Shaping a minibinder for Enterocin A Immunity

The target, Enterocin A Immunity from Enterococcaceae: MKDIKILKTQYQILLDNLIHYGDKSNIPQIQTIKYILNLLDSNPDMTQIKTMNESLYPPRGGLGEFYVWDDDYDKRIDLNEPIDKAKSITWEILMKD

The starting binder, a helical miniprotein of 63 residues: MSEEERVRRMLRWVRQQFRLYLRRNGLGDRLSREEKRRVFEEIAARLLLPGEAERILEAERRR

Computed backbone of the complex, before any changes:
Amino acid sequence: MKDIKILKTQYQILLDNLIHYGDKSNIPQIQTIKYILNLLDSNPDMTQIKTMNESLYPPRGGLGEFYVWDDDYDKRIDLNEPIDKAKSITWEILMKD
Amino acid sequence: MSEEERVRRMLRWVRQQFRLYLRRNGLGDRLSREEKRRVFEEIAARLLLPGEAERILEAERRR
């Protein structure tokens, strides 16, 4: 269980940023993350969540190409740092085994 | 923050995204050096303004 709490926190960060900054192409990732968060709250199935996490990173588009833009690169890096951490932490928890 | 520090942060950011891209797609040992360079440049162009990307690529070439 500590992993479930960490996953919930990190997926919520991703969801908030996708809703705030994303576009129509990110709707599938938003829907998938909402479903993952629901599973984490109710009946966590780590195998199912792992499969859904993989679907967030298609070869083109998806979370792999999702970044927040700002013309000020200091702000741009700072805005993306929690997003990049959330991508990495969720991947490490789910895909390491 | 100094310009040198900004370039280092940007380079670290691009390198991190590049490594994650290769890892998530299982490409680390499947791409040639030239293909890796093109992927790196593509990621830099996605994350940075053209002038910023030029500074990063110059720094990468200098080693």

The site combines a helical stretch of the target, from Y73 to E92, with loop residues including Y57, E65, Y67 and W69. It offers aromatic rings to pack against and acidic side chains to pair with. The binder meets it mainly with its first helix and the region from R46 to E52.

Every structure and outcome here is computed, with no experiment to confirm it. Each variant is built on, and compared with, the best design so far, called the incumbent.

1. Q: Does the binder bind the target better with M10R? A: No, it is predicted to bind worse. M10, in the first helix, packs against target Y73, and with arginine the model cannot settle on a binding arrangement. A charged group may be a poor substitute for that hydrophobic contact.

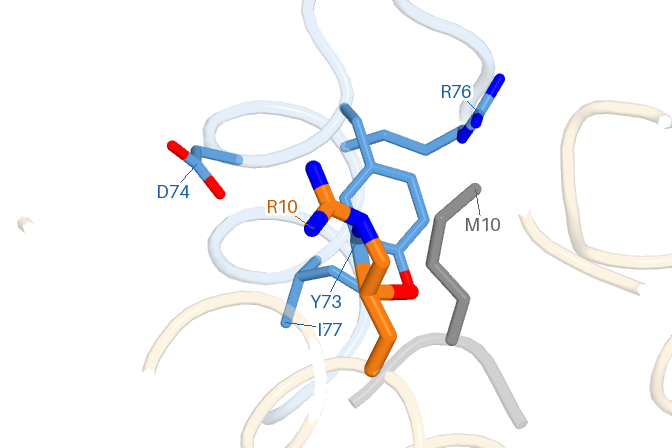
M10R near target Y73, D74, R76 and I77, with the old side chain gray, the new one orange and target residues blue. The close-ups each come from a single predicted structure, whose polar contacts are dashed; some don't hold up in repeat predictions, and the text doesn't count them.

2. Q: Does the L20F variant enhance binding? A: Yes, the predicted gain is large. Leucine, further along the first helix, only grazes target S88, whereas phenylalanine packs against target Y57, K87 and W91. The larger, flat ring probably fills space that leucine leaves open, outweighing the loss of binder R23's salt bridge to target E92. This variant becomes the incumbent.

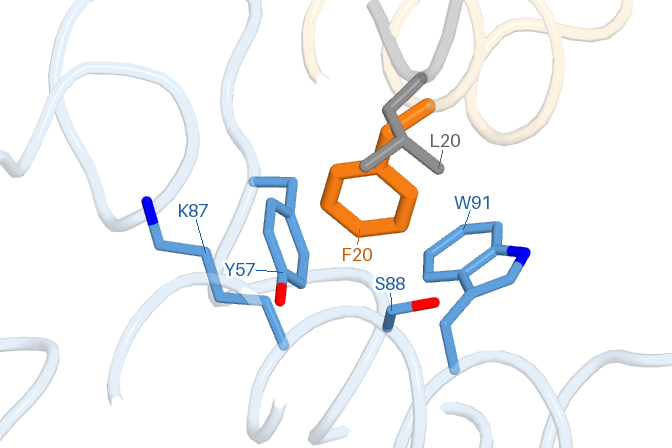
L20F with target Y57, K87, S88 and W91.

3. Q: Does R46K with L47K weaken or strengthen the binder's grip? A: The pair weakens the predicted grip. R46, in the second helix, packs on target E65 and Y67 and forms a salt bridge with E65; lysine makes only a backbone hydrogen bond to Y67. In the following loop, K47 keeps the backbone hydrogen bond to target R76 but loses leucine's packing on Y67. Either loss could matter, despite new packing between binder Q17 and target D84.

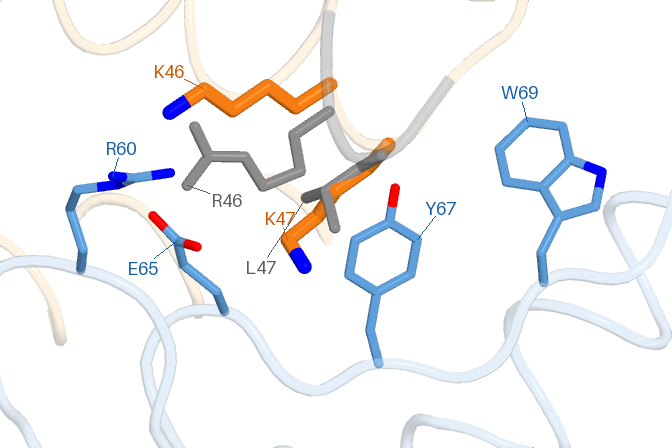
R46K and L47K with target R60, E65, Y67 and W69.

4. Q: Any binding benefit from R9W? A: None, it is a large predicted liability. R9, in the first helix, packs on target Y73, makes a backbone hydrogen bond to it and forms a salt bridge with target D74. With tryptophan, the binder's placement becomes uncertain. The likely lesson is that this acidic patch favors a positive charge, which a big ring cannot supply.

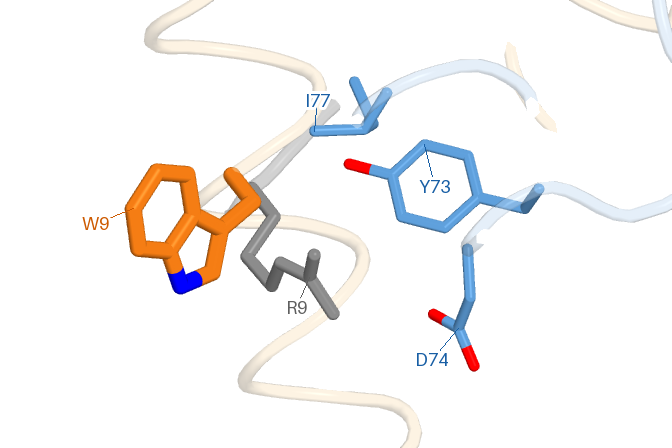
R9W with target Y73, D74 and I77.

5. Q: Would ordering M1R, R24L, R46A and E52V together give me a better binder? A: No, a worse one is expected. At the binder's tip, R1 turns a faint contact with target D74 into a salt bridge, and L24 in the first helix packs on target Y57 and W91 as arginine does. However, A46 gives up the contacts with target E65 and Y67, and V52 in the third helix trades a salt bridge with target R76 for packing on Y73. Those lost charge pairs plausibly outweigh the new one.

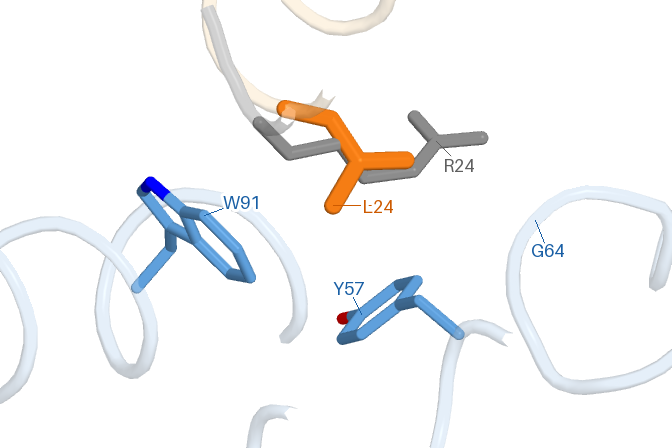
R24L with target Y57, G64 and W91.

6. Q: Does the binder bind better with L47E? A: No, far worse by prediction. Leucine in this loop lies against target Y67, and glutamate leaves no reliable model of the complex. Lysine here also appears in a poorer variant, suggesting that the tyrosine ring prefers a hydrophobic neighbor to either charge.

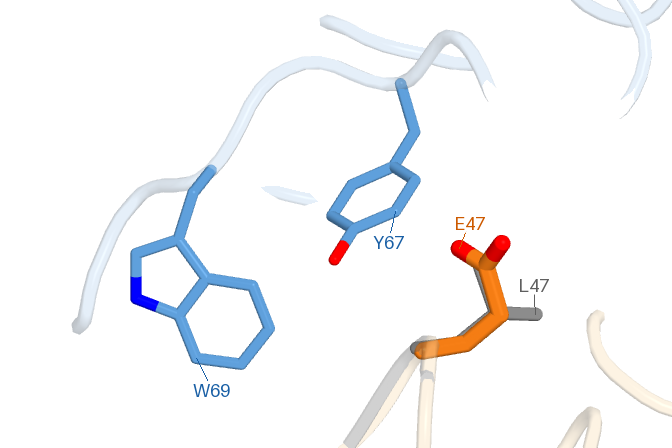
L47E laid onto the earlier design's pose, with target Y67 and W69.

7. Q: Does combining R9W with E52F enhance binding? A: No, it greatly reduces predicted binding. Aromatic rings replace the side chains that form salt bridges with target D74 and R76, and the model finds no convincing fit. Since R9W alone is already very damaging, this says little about E52F.

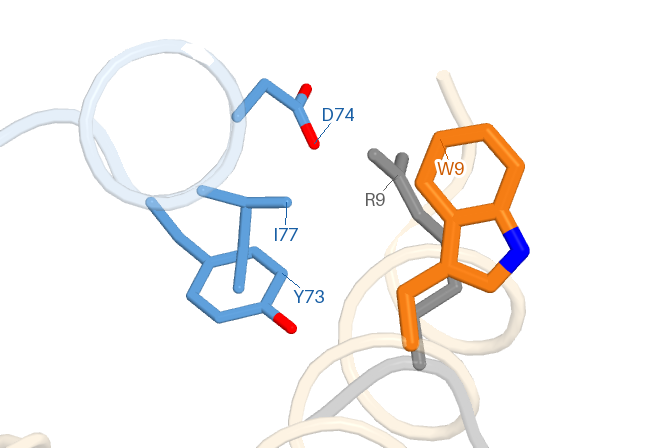
R9W laid onto the earlier design's pose, with target Y73, D74 and I77.

8. Q: Does M10I with R24L loosen or tighten the grip? A: It loosens the modelled grip considerably. I10 packs on target Y73 and I77 but lacks methionine's backbone hydrogen bond to Y73, while L24 keeps the packing on target Y57 and W91. Elsewhere, binder E3 gains a hydrogen bond to Y73 and binder R46 stops packing on target E65. Isoleucine's branch near the backbone may suit the helix poorly, but these contacts do not clearly explain so large a drop.

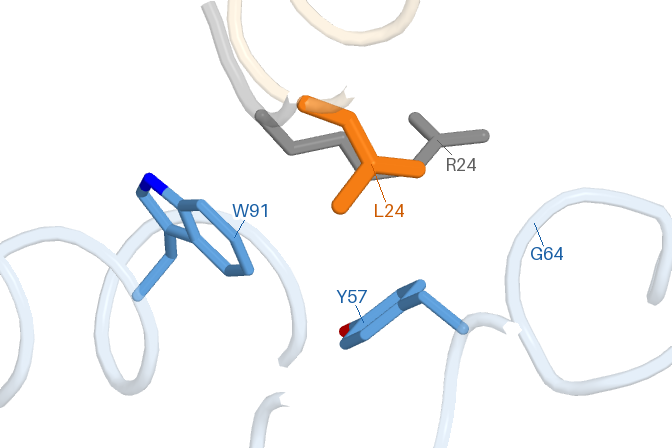
R24L with target Y57, G64 and W91.

9. Q: Any benefit from Q17M with L48Y? A: None, the prediction is much poorer. Q17, midway along the first helix, hydrogen-bonds to target D84, and loop residue L48 packs on target Y73. The variant has no dependable placement. Methionine cannot donate that hydrogen bond and tyrosine may crowd the loop, so either could be responsible.

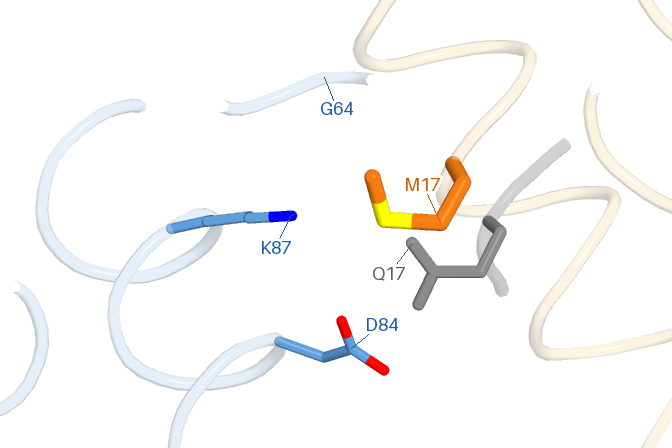
Q17M with target G64, D84 and K87.

10. Q: Would M1R, Q17H, R24L and L48I together make a better binder? A: No, a worse one is predicted. R1 only brushes target D74, as methionine does. H17 keeps the hydrogen bond to target D84 and adds packing, and L24 still meets target Y57 and W91. I48 leaves target Y73 and just skims W69 and R76. Binder R6 and R9 gain hydrogen bonds, but R6 loses its salt bridge to D74 and binder R46 its packing on target E65 and Y67. The cost may be spread across these shifts.

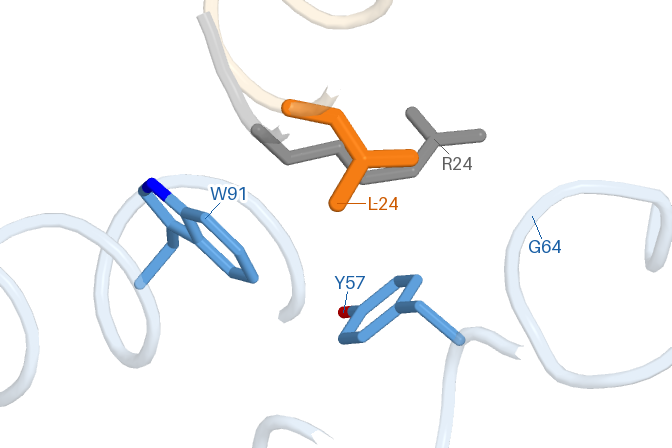
R24L with target Y57, G64 and W91.

11. Q: Does the binder bind better with M1E and L48W? A: No, computed binding is far worse. M1 lies lightly against target D74 and L48 against target Y73, and with both replaced the model cannot place the binder with confidence. Repulsion between glutamate and D74 is one possible cause, and tryptophan's bulk in the loop is another.

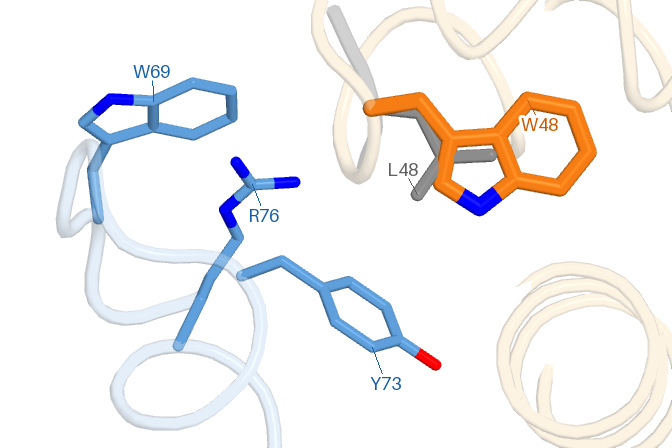
L48W with target W69, Y73 and R76.

12. Q: Does R6K with L49K enhance binding? A: Yes, it greatly enhances predicted binding. K6, in the first helix, still packs on target Y73 but loses the salt bridge to D74. In the loop, K49 retains leucine's packing on target W69, extends it to D71 and hydrogen-bonds to the D71 backbone. Lysine's hydrocarbon stem and polar tip seem to suit this spot despite the positive target R76 nearby, though neither replacement is tested alone. Both pass into the new incumbent.

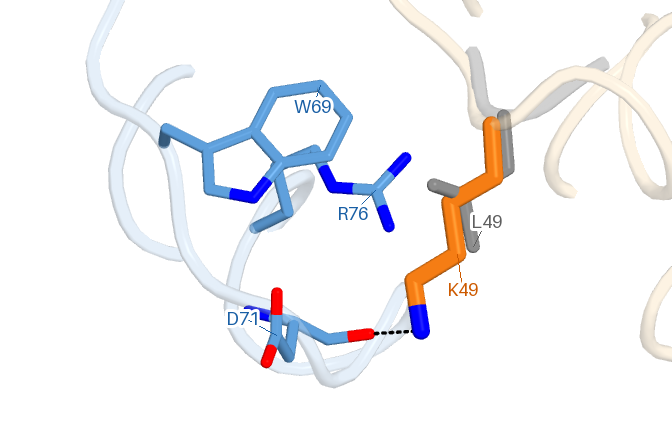
L49K with target W69, D71 and R76.

13. Q: Do F20Y, R23Y, R46W and L48A together weaken or strengthen the grip? A: They are predicted to weaken it sharply. In the incumbent, F20 nestles among target Y57, K87, S88 and W91, R23 hydrogen-bonds to S88, R46 pairs with target E65, and L48 makes only glancing contacts. No trustworthy complex emerges for the variant. A poorly accommodated hydroxyl at position 20 or the lost charge at 46 could contribute, but the effects cannot be separated.

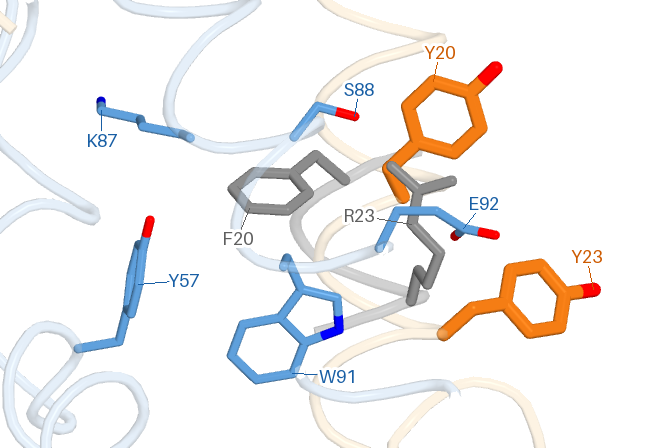
F20Y and R23Y laid onto the earlier design's pose, with target Y57, K87, S88, W91 and E92.

14. Q: Any binding benefit from R9E? A: None, it carries a heavy predicted cost. R9 now forms salt bridges with both target D74 and D78 and packs on Y73 and I77. With glutamate, the binding arrangement is unresolved, probably because attraction turns to repulsion. Along with R9W, this points to a need for positive charge here.

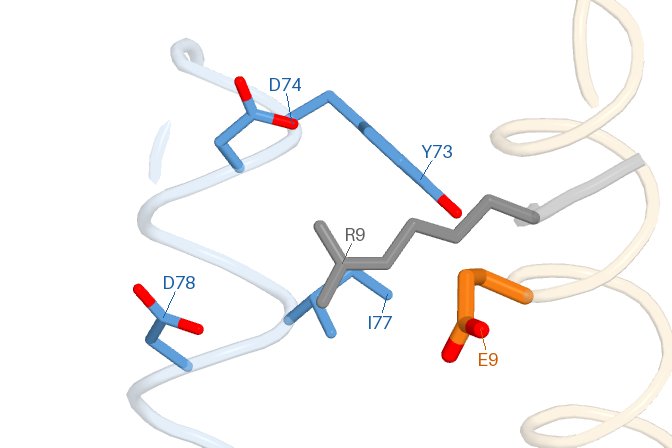
R9E with target Y73, D74, I77 and D78.

15. Q: Would ordering M10L, R23K, R24T and N25Q together give me a better binder? A: Yes, a better one is expected. All four lie in the first helix. L10 preserves the packing on target Y73, and the smaller T24 preserves that on target Y57 and W91. K23 exchanges a hydrogen bond to target S88 for packing on W91 and a salt bridge with E92. Q25 reaches the backbone of Y57 with a hydrogen bond, where the shorter asparagine has no lasting contact. The new polar links may account for the gain, although binder R46 stops packing on target Y67. All four join the incumbent.

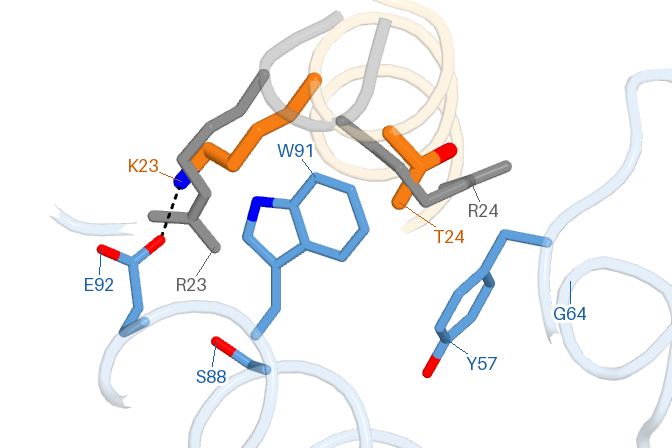
R24T and R23K with target Y57, G64, S88, W91 and E92.

16. Q: Does the binder bind better with R15K? A: No, predicted binding is about the same. Neither side chain at this first-helix position stays in touch with the target, and the charge is unchanged. Binder R46 regains its packing on target Y67 with no evident benefit, and the incumbent keeps R15.

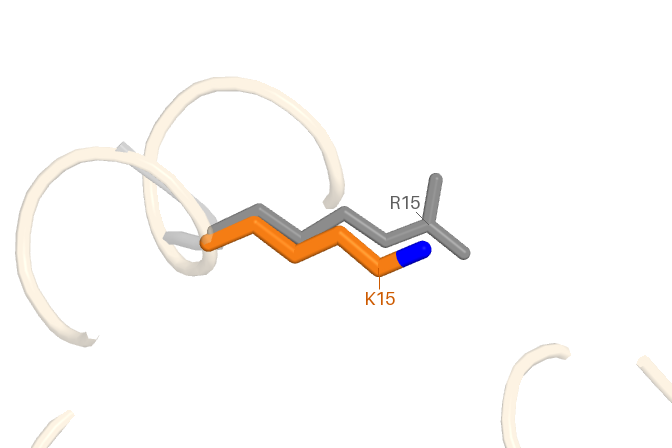
R15K, with no target residue close enough to be drawn.

17. Q: Does combining L10N, Y21D, T24S and L48V enhance binding? A: No, modelled binding falls steeply. In the incumbent, L10 packs on target Y73 and T24 on target Y57 and W91, while Y21 in the first helix just reaches target P59 and L48 skims target W69 and R76. The variant's position on the target is uncertain. Every replacement removes hydrophobic surface, a plausible shared cause.

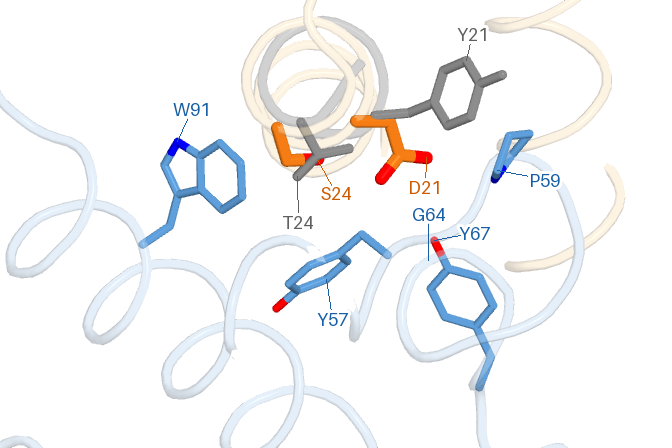
T24S and Y21D with target Y57, P59, G64, Y67 and W91.

The best design overall is variant 15, which carries R6K, M10L, L20F, R23K, R24T, N25Q and L49K. It is predicted to bind far better than the start, with a confidently modelled interface.

Its sequence: MSEEEKVRRLLRWVRQQFRFYLKTQGLGDRLSREEKRRVFEEIAARLLKPGEAERILEAERRR

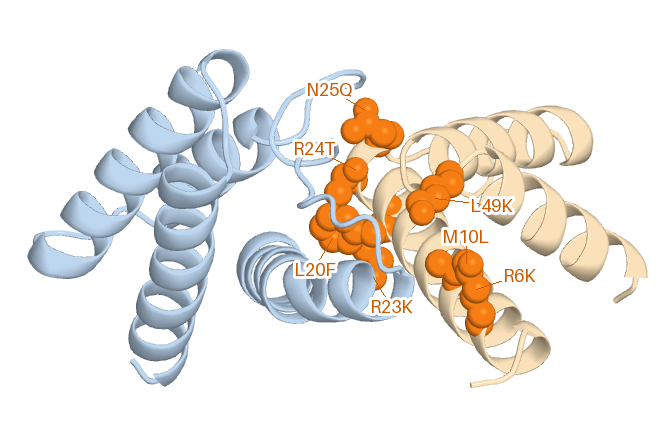
The final complex, with the target pale blue, the binder pale orange and side chains that differ from the start as orange spheres.

What does this target want? The clearest predicted preferences are for phenylalanine at binder position 20, against target Y57, K87 and W91, arginine at 9, facing target D74 and D78, and leucine at 47, on target Y67. Position 10 does well with methionine or leucine against target Y73. Binder W13, never varied, lies across target R76, I77 and N80, and both it and binder Q17 hydrogen-bond to target D84.

Around this core, the predictions favor designs with side chains that match the target's charges and backbone: binder R46 with E65, E52 with R76, K23 with E92, K49 with the D71 backbone and Q25 with the Y57 backbone. That evidence comes from combined replacements, so each assignment is less certain.

The predictions argue against glutamate or tryptophan at binder position 9, arginine at 10 and a charge at 47. Bulky rings at 48 and leucine at 24 also deserve caution, as they appear only in poorer variants, though always alongside other replacements.